Mutating a nanobody against glutaredoxin

Target, glutaredoxin: MTETVKVTITQFKWAGKLGPFRIKTTCNECDLTTTILNGLMVNELKDKNVDLEIKPWLDNLFYCLLRGAWHAPIVMVNGKKFHQFSYRQPLFNKQKLLELVDSLGKEG

Starting nanobody: QVQLQESGGGLVQPGGSLRLSCAASGRISGFYIWSWFRQAPGKEREFVATASSIDGRTFYADSVQGRFTVSRDNAKNTVYLQMNSLKPEDTAVYYCAILPLSADSYGGFYWGQGTQVTVSS

Predicted structure:
């Protein structure tokens, strides 16, 4: 166990349900984001005090909207929006995420 | 393809009221989420209020809770935002947005063109 502060990374992907409606289509950017985040967990982050959560956006719709996140894929760090999809930046910046995680882990 | 047109914006004094309308044209089928967002100059677009066509739930950002009310007229494919007790901080372009919930959805809101609300003495 490290002495660093635990950091939680959460991806919200285009998935989930609301009432009788359930999303059945795949989001390519969501799947790629998941693949990249899983890769970070086994490589760059494997020895760090970091948790990764993958959650359906629709089940968490209002939680995300209140935090300024309305377009999956969304990446949050400790409950704060780090990235959401846009046509200008469809995927999160890997280096900036790693820098943020390191910074937050040292604040303990 | 859905087209959204907001109306009802304008200049109002602090403490005043406005009612915004958002009419949808084009084909809307299935379930959808109607939302109001706003964007003040130099700031990110922020969530204001939402209404679900699935279960009728409404939800509001803390900054407008108790002052704004969203409602729908399903027969007219129109959603409204009643804004009461307006403050200078409410000054923004207000956008209507709709998120279709269907098998063919791609996870994005369709946005209207926006309507300006200015709260100034």
């Amino acid at each position: 166990m490290t002495e660093t502060v635990k950091v939680t990374i959460t991806q919200f992907k285009w998935a989930g349900k609301l009432g009788p409606f359930r999303i059945k289509t795949t989001c390519n950017e969501c799947d790629l984001t998941t693949t990249i985040l899983n890769g970070l967990m086994v490589n760059e982050l494997k020895d760090k005090n970091v948790d990764l959560e993958i959650k359906p956006w629709l089940d968490n719709l209002f939680y995300c909207l209140l935090r300024g996140a309305w377009h999956a894929p969304i990446v949050m760090v400790n409950g704060k929006k780090f990235h959401q999809f846009s046509y200008r930046q469809p995927l999160f910046n890997k280096q900036k995420l790693l820098e943020l995680v390191d910074s937050l882990g040292k604040e303990g | 393809q859905v087209q959204l047109q907001e109306s009802g914006g304008g200049l109002v004094q602090p403490g005043g009221s406005l009612r915004l309308s958002c009419a949808a044209s084009g084909r809307i089928s299935g379930f959808y989420i109607w939302s109001w967002f706003r964007q003040a100059p130099g700031k990110e677009r922020e969530f204001v209020a939402t209404a679900s066509s699935i279960d009728g739930r409404t939800f509001y950002a803390d900054s407008v809770q108790g002052r704004f009310t969203v409602s729908r007229d399903n027969a007219k494919n129109t959603v409204y935002l009643q804004m009461n007790s307006l403050k200078p901080e409410d000054t923004a372009v207000y956008y209507c947005a709709i998120l279709p919930l269907s098998a063919d959805s791609y996870g994005g809101f369709y946005w209207g063109q926006g309507t300006q609300v200015t709260v100034s003495s």

The site is a largely hydrophobic patch. The target's helices supply W57, L58, L61, F62, L65 and L66, and its loops add W14, L18, P20, F21, W70 and H71. The nanobody meets it with all three CDR loops and its framework, where E44 forms a salt bridge with target K81.

The structures and outcomes here are computed: a model's assessment of the interface decides each label, and nothing is measured in an assay. Each step mutates the parent, meaning the best design so far. Positions always refer to the nanobody, and numbering runs sequentially along each chain, without an antibody scheme.

1. What does L to M at position 101 do? This CDR3 leucine rests against target F21 and L58. Result: The mutation is predicted to be harmless, with no clear gain, so the parent stays. Methionine keeps the same partners, probably because it is similarly greasy, and nanobody Y106 picks up target C27.

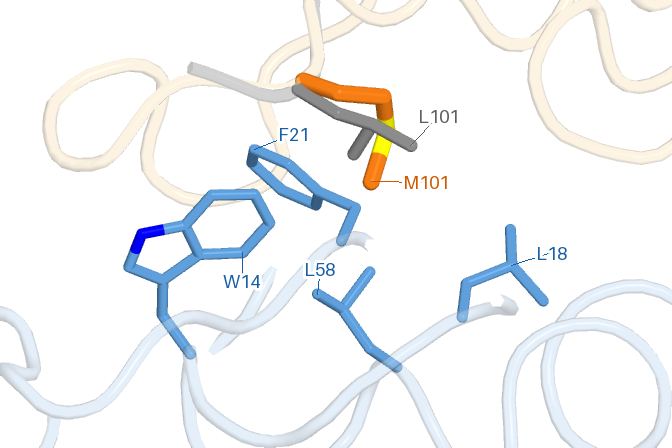
L to M at position 101 beside target W14, L18, F21 and L58, with the old side chain gray, the new one orange and target residues blue. Each close-up shows one of several predicted models, with close polar atoms joined by dashes; some don't hold up in repeat predictions, and the text doesn't count them.

2. What about L to S at position 99, L to P at 101 and Y to P at 106? In CDR3, L99 sits against target W14 and W57, L101 meets target F21 and L58, and Y106 grazes target W14 and H71. Result: The trio is predicted to be very harmful and is dropped. No reliable pose emerges. Lost hydrophobic bulk or a proline-constrained loop could be responsible.

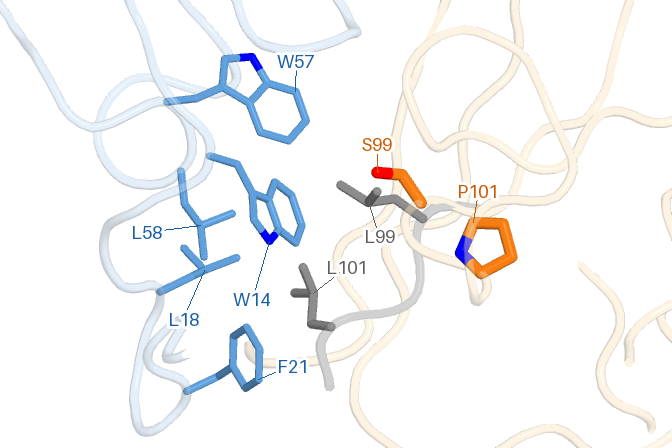
L to P at position 101 and L to S at 99, overlaid on the parent's pose near target W14, F21, W57 and L58.

3. How does L to S at position 101 fare alone? The leucine's partners are target F21 and L58. Result: Serine is predicted to be very harmful, and the model cannot place the nanobody with confidence. Since methionine works, the likely need is a sizeable nonpolar side chain. Leucine stays.

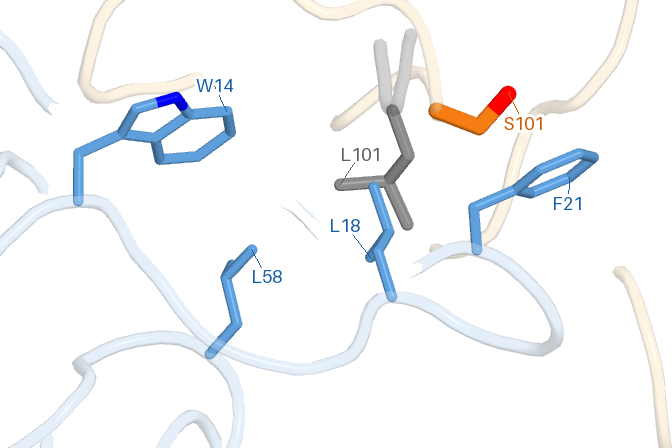
L to S at position 101, with target W14, L18, F21 and L58.

4. What happens with F to Y at position 109? This CDR3 ring nestles among target W57, L65 and W70. Result: One added hydroxyl is predicted to be very harmful, leaving the pose uncertain. The pocket may lack room for it, or a hydrogen-bond partner to offset its burial. The parent is kept.

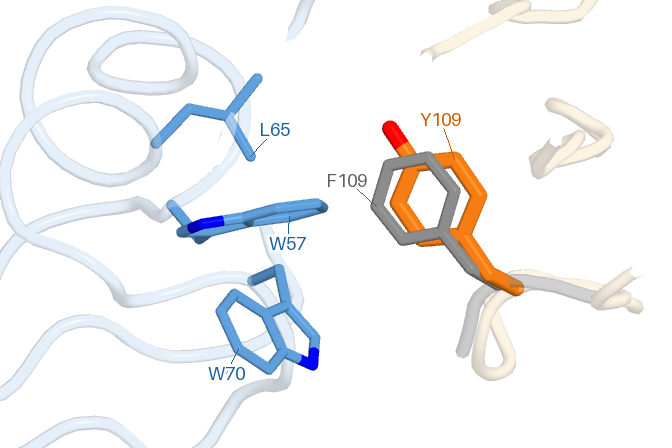
F to Y at position 109, overlaid on the parent's pose with target W57, L65 and W70.

5. What comes of S to L at position 105? The CDR3 serine lies against target W14. Result: The change is predicted to be harmless but no better, and is not carried forward. L105 hydrogen-bonds to W14 through its backbone, so the side chain may matter little. Nanobody Y106 also reaches target C27.

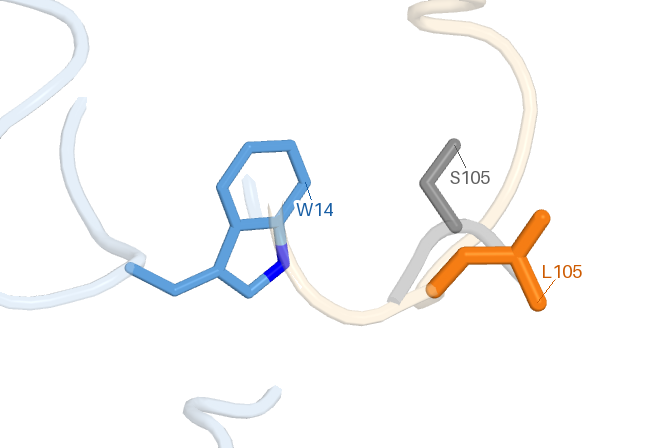
S to L at position 105, next to target W14.

6. How about L to F at position 99? The leucine contacts target W14 and W57. Result: Phenylalanine is predicted to be harmful, so leucine stays. The ring touches the same tryptophans, and the contacts alone do not explain the loss. Its shape may fit less well.

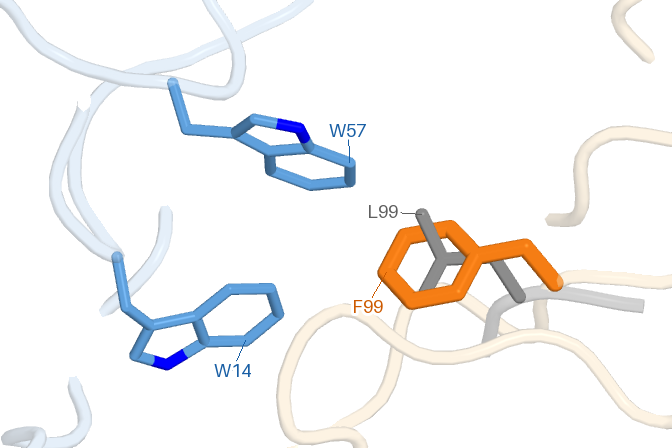
L to F at position 99, with target W14 and W57.

7. And L to D at position 99? The starting point is again leucine against target W14 and W57. Result: This mutation is predicted to be very harmful and is discarded. The model finds no dependable pose, plausibly because burying a charge between aromatic rings is costly.

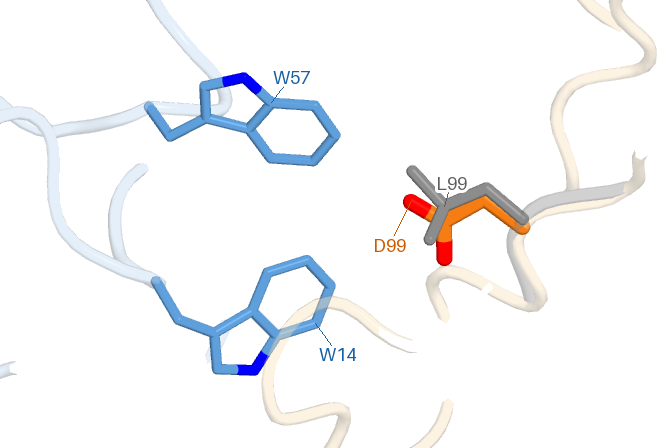
L to D at position 99, overlaid on the parent's pose with target W14 and W57.

8. What follows from T to V at position 50 with F to A at 109? T50, in CDR2, touches target F62, while F109 meets target W57, L65 and W70. Result: Together they are predicted to be very harmful, and neither is kept. V50 still meets F62, but A109 only brushes W70. Nanobody F31 and L101 change partners, and the salt bridge to target K81 disappears. The emptied pocket is the likelier cause, though this step does not isolate it.

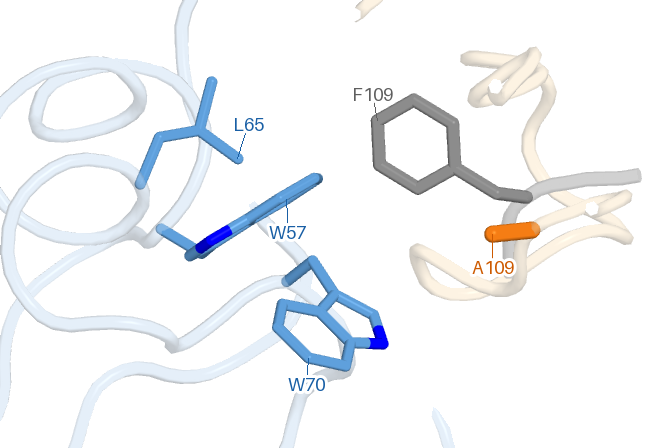
F to A at position 109, with target W57, L65 and W70.

9. What about G to E at position 107, G to Y at 108 and F to Y at 109? In CDR3, G107's backbone hydrogen-bonds to target H71, G108 skims that histidine, and F109 occupies its pocket. Result: The set is predicted to be very harmful, yields no trustworthy pose and is dropped. Y109 does as much alone in step 4, so we learn little about replacing the glycines.

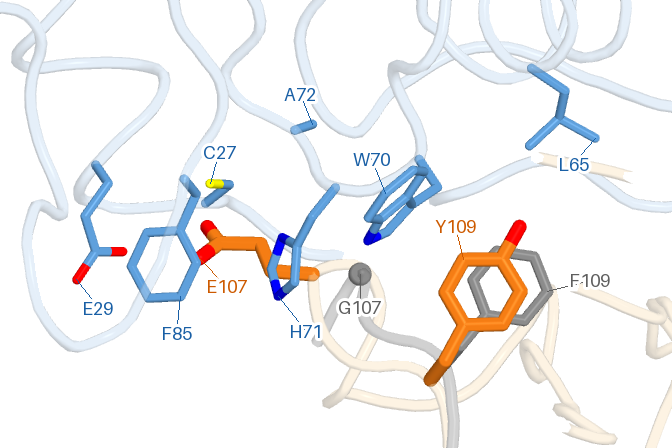
F to Y at position 109 and G to E at 107, overlaid on the parent's pose near target C27, L65, W70 and H71.

10. What do L to R at position 101 and S to R at 102 do? L101 leans on target F21 and L58, and its CDR3 neighbor S102 just reaches F21. Result: The pair is predicted to be harmful, so the parent stands. R101 meets target L18 and F21 but leaves L58, while R102 has no lasting partner. Arginine's long stem may partly replace leucine, with its charge a poor match for this surface.

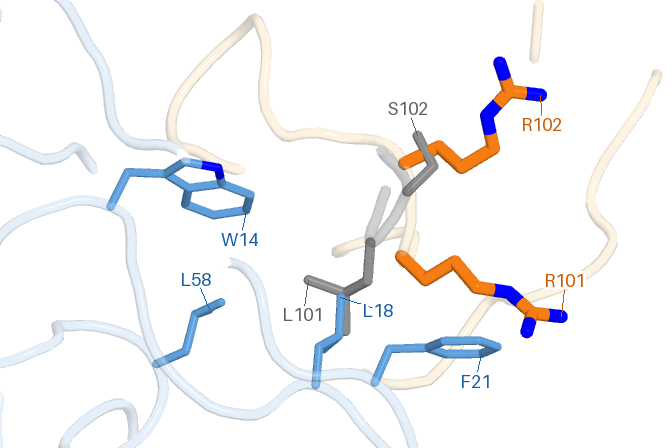
L to R at position 101 and S to R at 102, with target W14, L18, F21 and L58.

11. How does R to K at position 57 fare? This CDR2 arginine lightly touches target L18 and F62. Result: Lysine is predicted to be helpful, and the variant becomes the parent. K57 makes no consistent target contact. Over in CDR3, A103's backbone gains hydrogen bonds to target W14 and T25, and Y106 gains one to the backbone of target T26. The benefit looks indirect, by a route the contacts do not reveal.

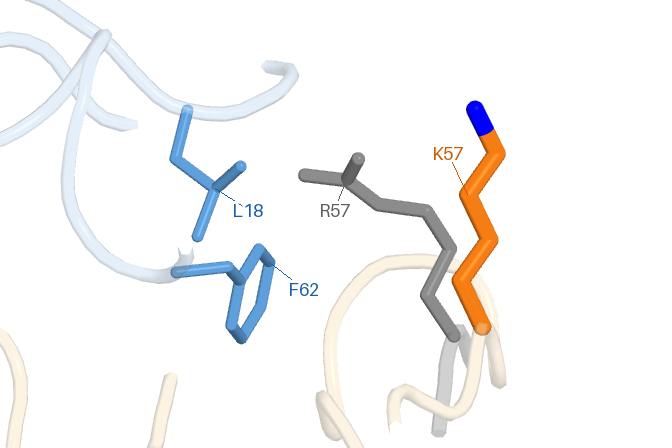
R to K at position 57, with target L18 and F62.

12. What happens with I to R at position 33, Y to Q at 106 and F to W at 109? I33, in CDR1, contacts target L61. Y106 now lies against target W14 and C27 and hydrogen-bonds with target T26, H71 and A72, while F109 meets target L65 and W70. Result: The combination is predicted to be very harmful and is set aside. No convincing pose remains. The added charge, the lost ring or crowding at 109 could each contribute.

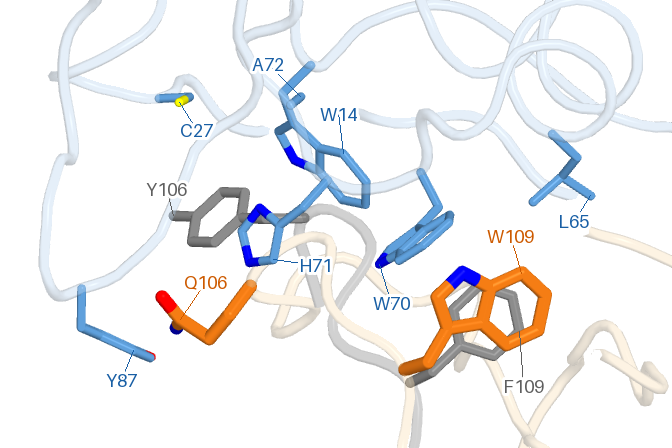
Y to Q at position 106 and F to W at 109, overlaid on the parent's pose near target W14, C27, L65, W70 and H71.

13. What does G to F at position 107 do? In this parent the glycine only skirts target W14, W57, W70 and H71. Result: The swap is predicted to be harmless, without enough benefit to be adopted. The ring just grazes target H71 and Y87. Nanobody A103 loses its new hydrogen bonds, and Y106 trades its bond to target T26 for others to H71 and A72, so gains and losses may cancel.

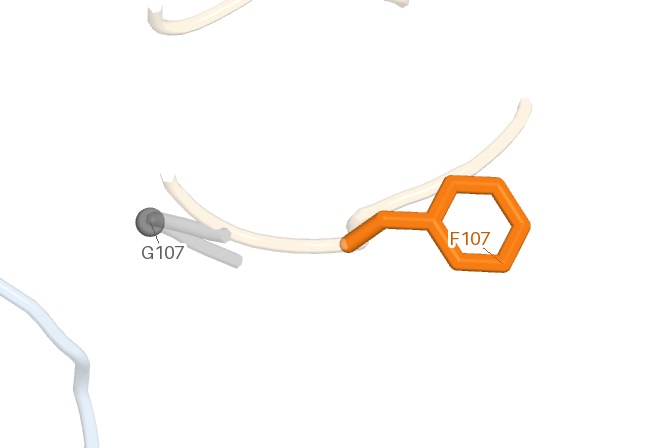
G to F at position 107, with the old nanobody overlaid on the new pose and no target residue close enough to draw.

14. How about F to S at position 59? This CDR2 ring lies against target F62. Result: Serine is predicted to be harmful, and phenylalanine stays. S59 still touches F62, but presumably covers much less of it. Nanobody hydrogen bonds to target T25, T26 and A72 also vanish.

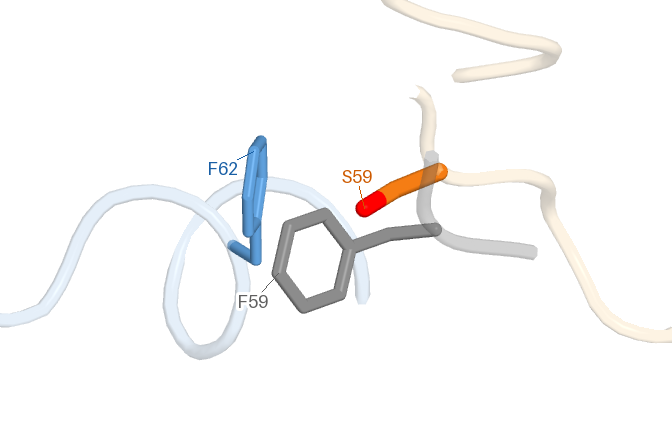
F to S at position 59, next to target F62.

15. What comes of I to Y at position 33, P to D at 100 and G to Q at 107? I33 touches target L61, P100 in CDR3 has no regular partner, and G107 makes only glancing contacts. Result: These mutations are predicted to be helpful, and all three enter the new parent. The pose shifts. Y33 spans target L18, L61 and F62, Q107 settles against target W14 and C27, and D100 brushes target L18. Broader packing may outweigh the hydrogen bonds that nanobody A103 loses, but no single mutation can take the credit.

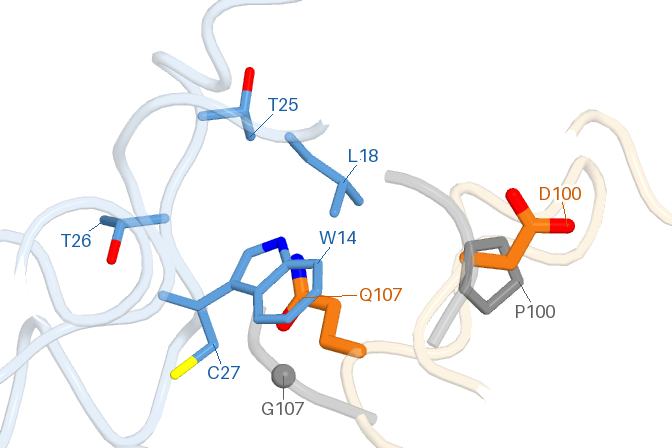
G to Q at position 107 and P to D at 100, with the old nanobody overlaid on the new pose near target W14, L18, T25, T26 and C27.

16. What about G to S at position 30? This CDR1 glycine has no stable contact with the target. Result: Serine is predicted to be harmless, changing little, and the parent is retained. It finds no partner either, which probably explains the indifference.

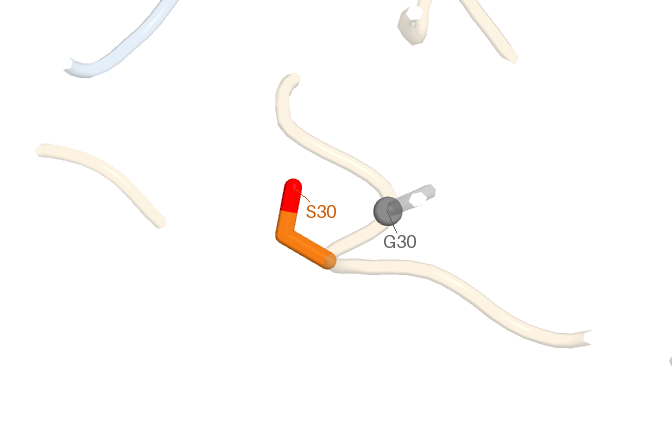
G to S at position 30, with no target residue close enough to draw.

17. How does L to M at position 99 fare? The leucine now touches target W14, W57 and L61. Result: Methionine is predicted to be harmful and is not kept. It holds both tryptophans but exchanges L61 for target L58. Taken with step 6, this suggests that leucine's compact, branched shape matters as well as its hydrophobicity.

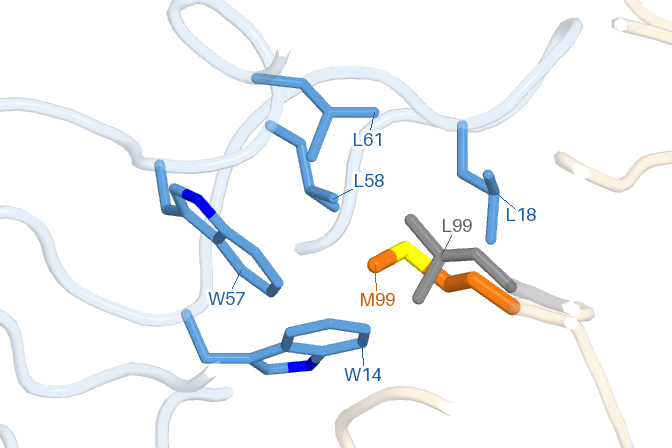
L to M at position 99, with target W14, L18, W57, L58 and L61.

18. What do L to M at position 101 and D to I at 104 do? L101 now contacts target L18, F21 and I23, while D104, also in CDR3, has no lasting partner. Result: The pair is predicted to be helpful and becomes the parent. M101 keeps L18 and F21, and I104 takes over I23. Nanobody F47 gains target F62, and A103 gains target W14. Replacing an idle charge with a hydrophobic contact is an appealing explanation, since M101 alone changes little in step 1. That parent differs, however, so the credit stays shared.

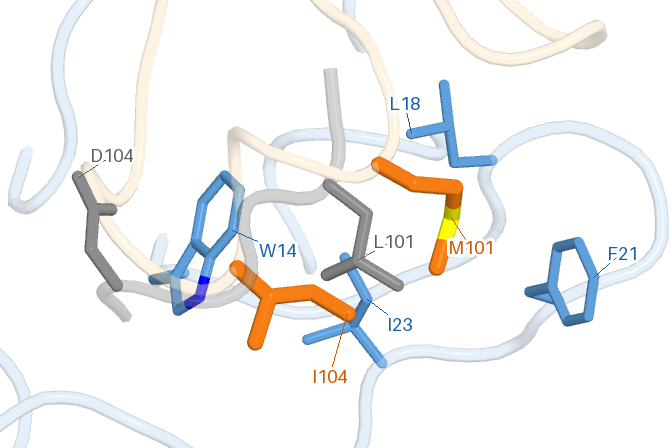
L to M at position 101 and D to I at 104, with target W14, L18, F21 and I23.

19. What happens with I to Q at position 54, Y to L at 106 and Q to N at 107? I54, in CDR2, covers target L18 and G19. Y106 now only skims target H71, and Q107 rests on target W14 and C27. Result: The trio is predicted to be harmful, so the parent stays. N107 keeps its partners and adds a hydrogen bond to W14, and L106 still skims H71. But Q54 lets go of L18, and nanobody F47 loses target F62. Weaker hydrophobic packing may be the cause, though the mutations are not tested separately.

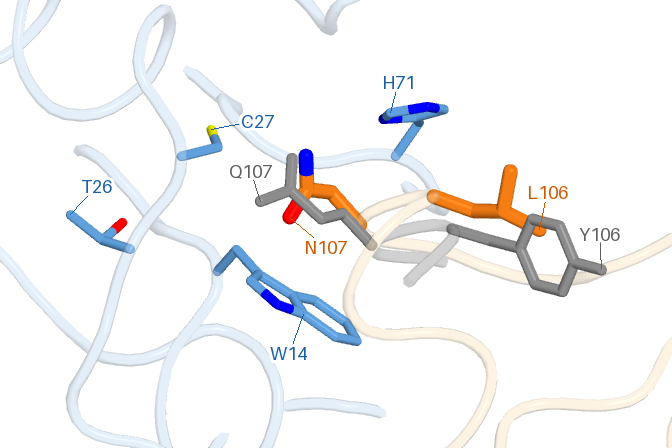
Q to N at position 107 and Y to L at 106, with target W14, T26, C27 and H71.

The best design overall comes from step 18. It carries Y33, K57, D100, M101, I104 and Q107, and its confidently modelled interface is predicted to be far better than the starting one.

Final nanobody: QVQLQESGGGLVQPGGSLRLSCAASGRISGFYYWSWFRQAPGKEREFVATASSIDGKTFYADSVQGRFTVSRDNAKNTVYLQMNSLKPEDTAVYYCAILDMSAISYQGFYWGQGTQVTVSS

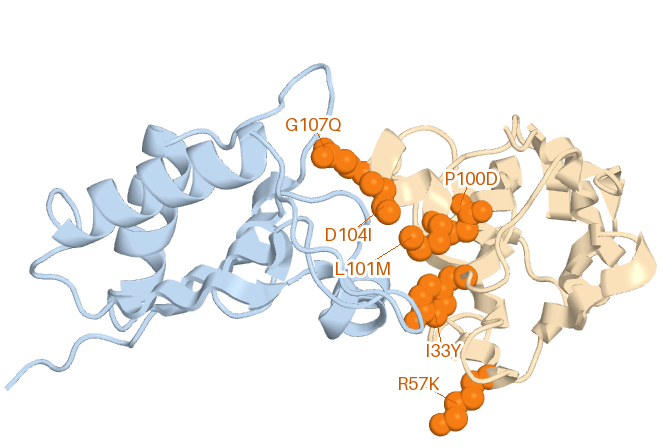
The final complex, with the target pale blue, the nanobody pale orange and side chains that differ from the start as orange spheres.

So what does this target want? The predictions favor well-fitted hydrophobic packing. That means phenylalanine at position 109 against target W57, L65 and W70, leucine at 99 against target W57 and L61, and leucine or methionine at 101 against target L18 and F21. At 59, an aromatic ring is preferred over serine beside target F62.

The best model also places Y33 across target L18, L61 and F62, I104 on target I23, and Q107 on target W14 and C27, although each arrives alongside other mutations. Lysine is favored over arginine at 57, apparently indirectly. Nanobody F31, T50 and I54 extend the interface, and framework F37, F47, W111 and the E44 salt bridge complete it, though none is tested alone.

The predictions argue against charge at 99, a small polar residue at 101, and even modest changes of shape at 99 or 109. Positions 30 and 105 look more forgiving, at least for the substitutions tried.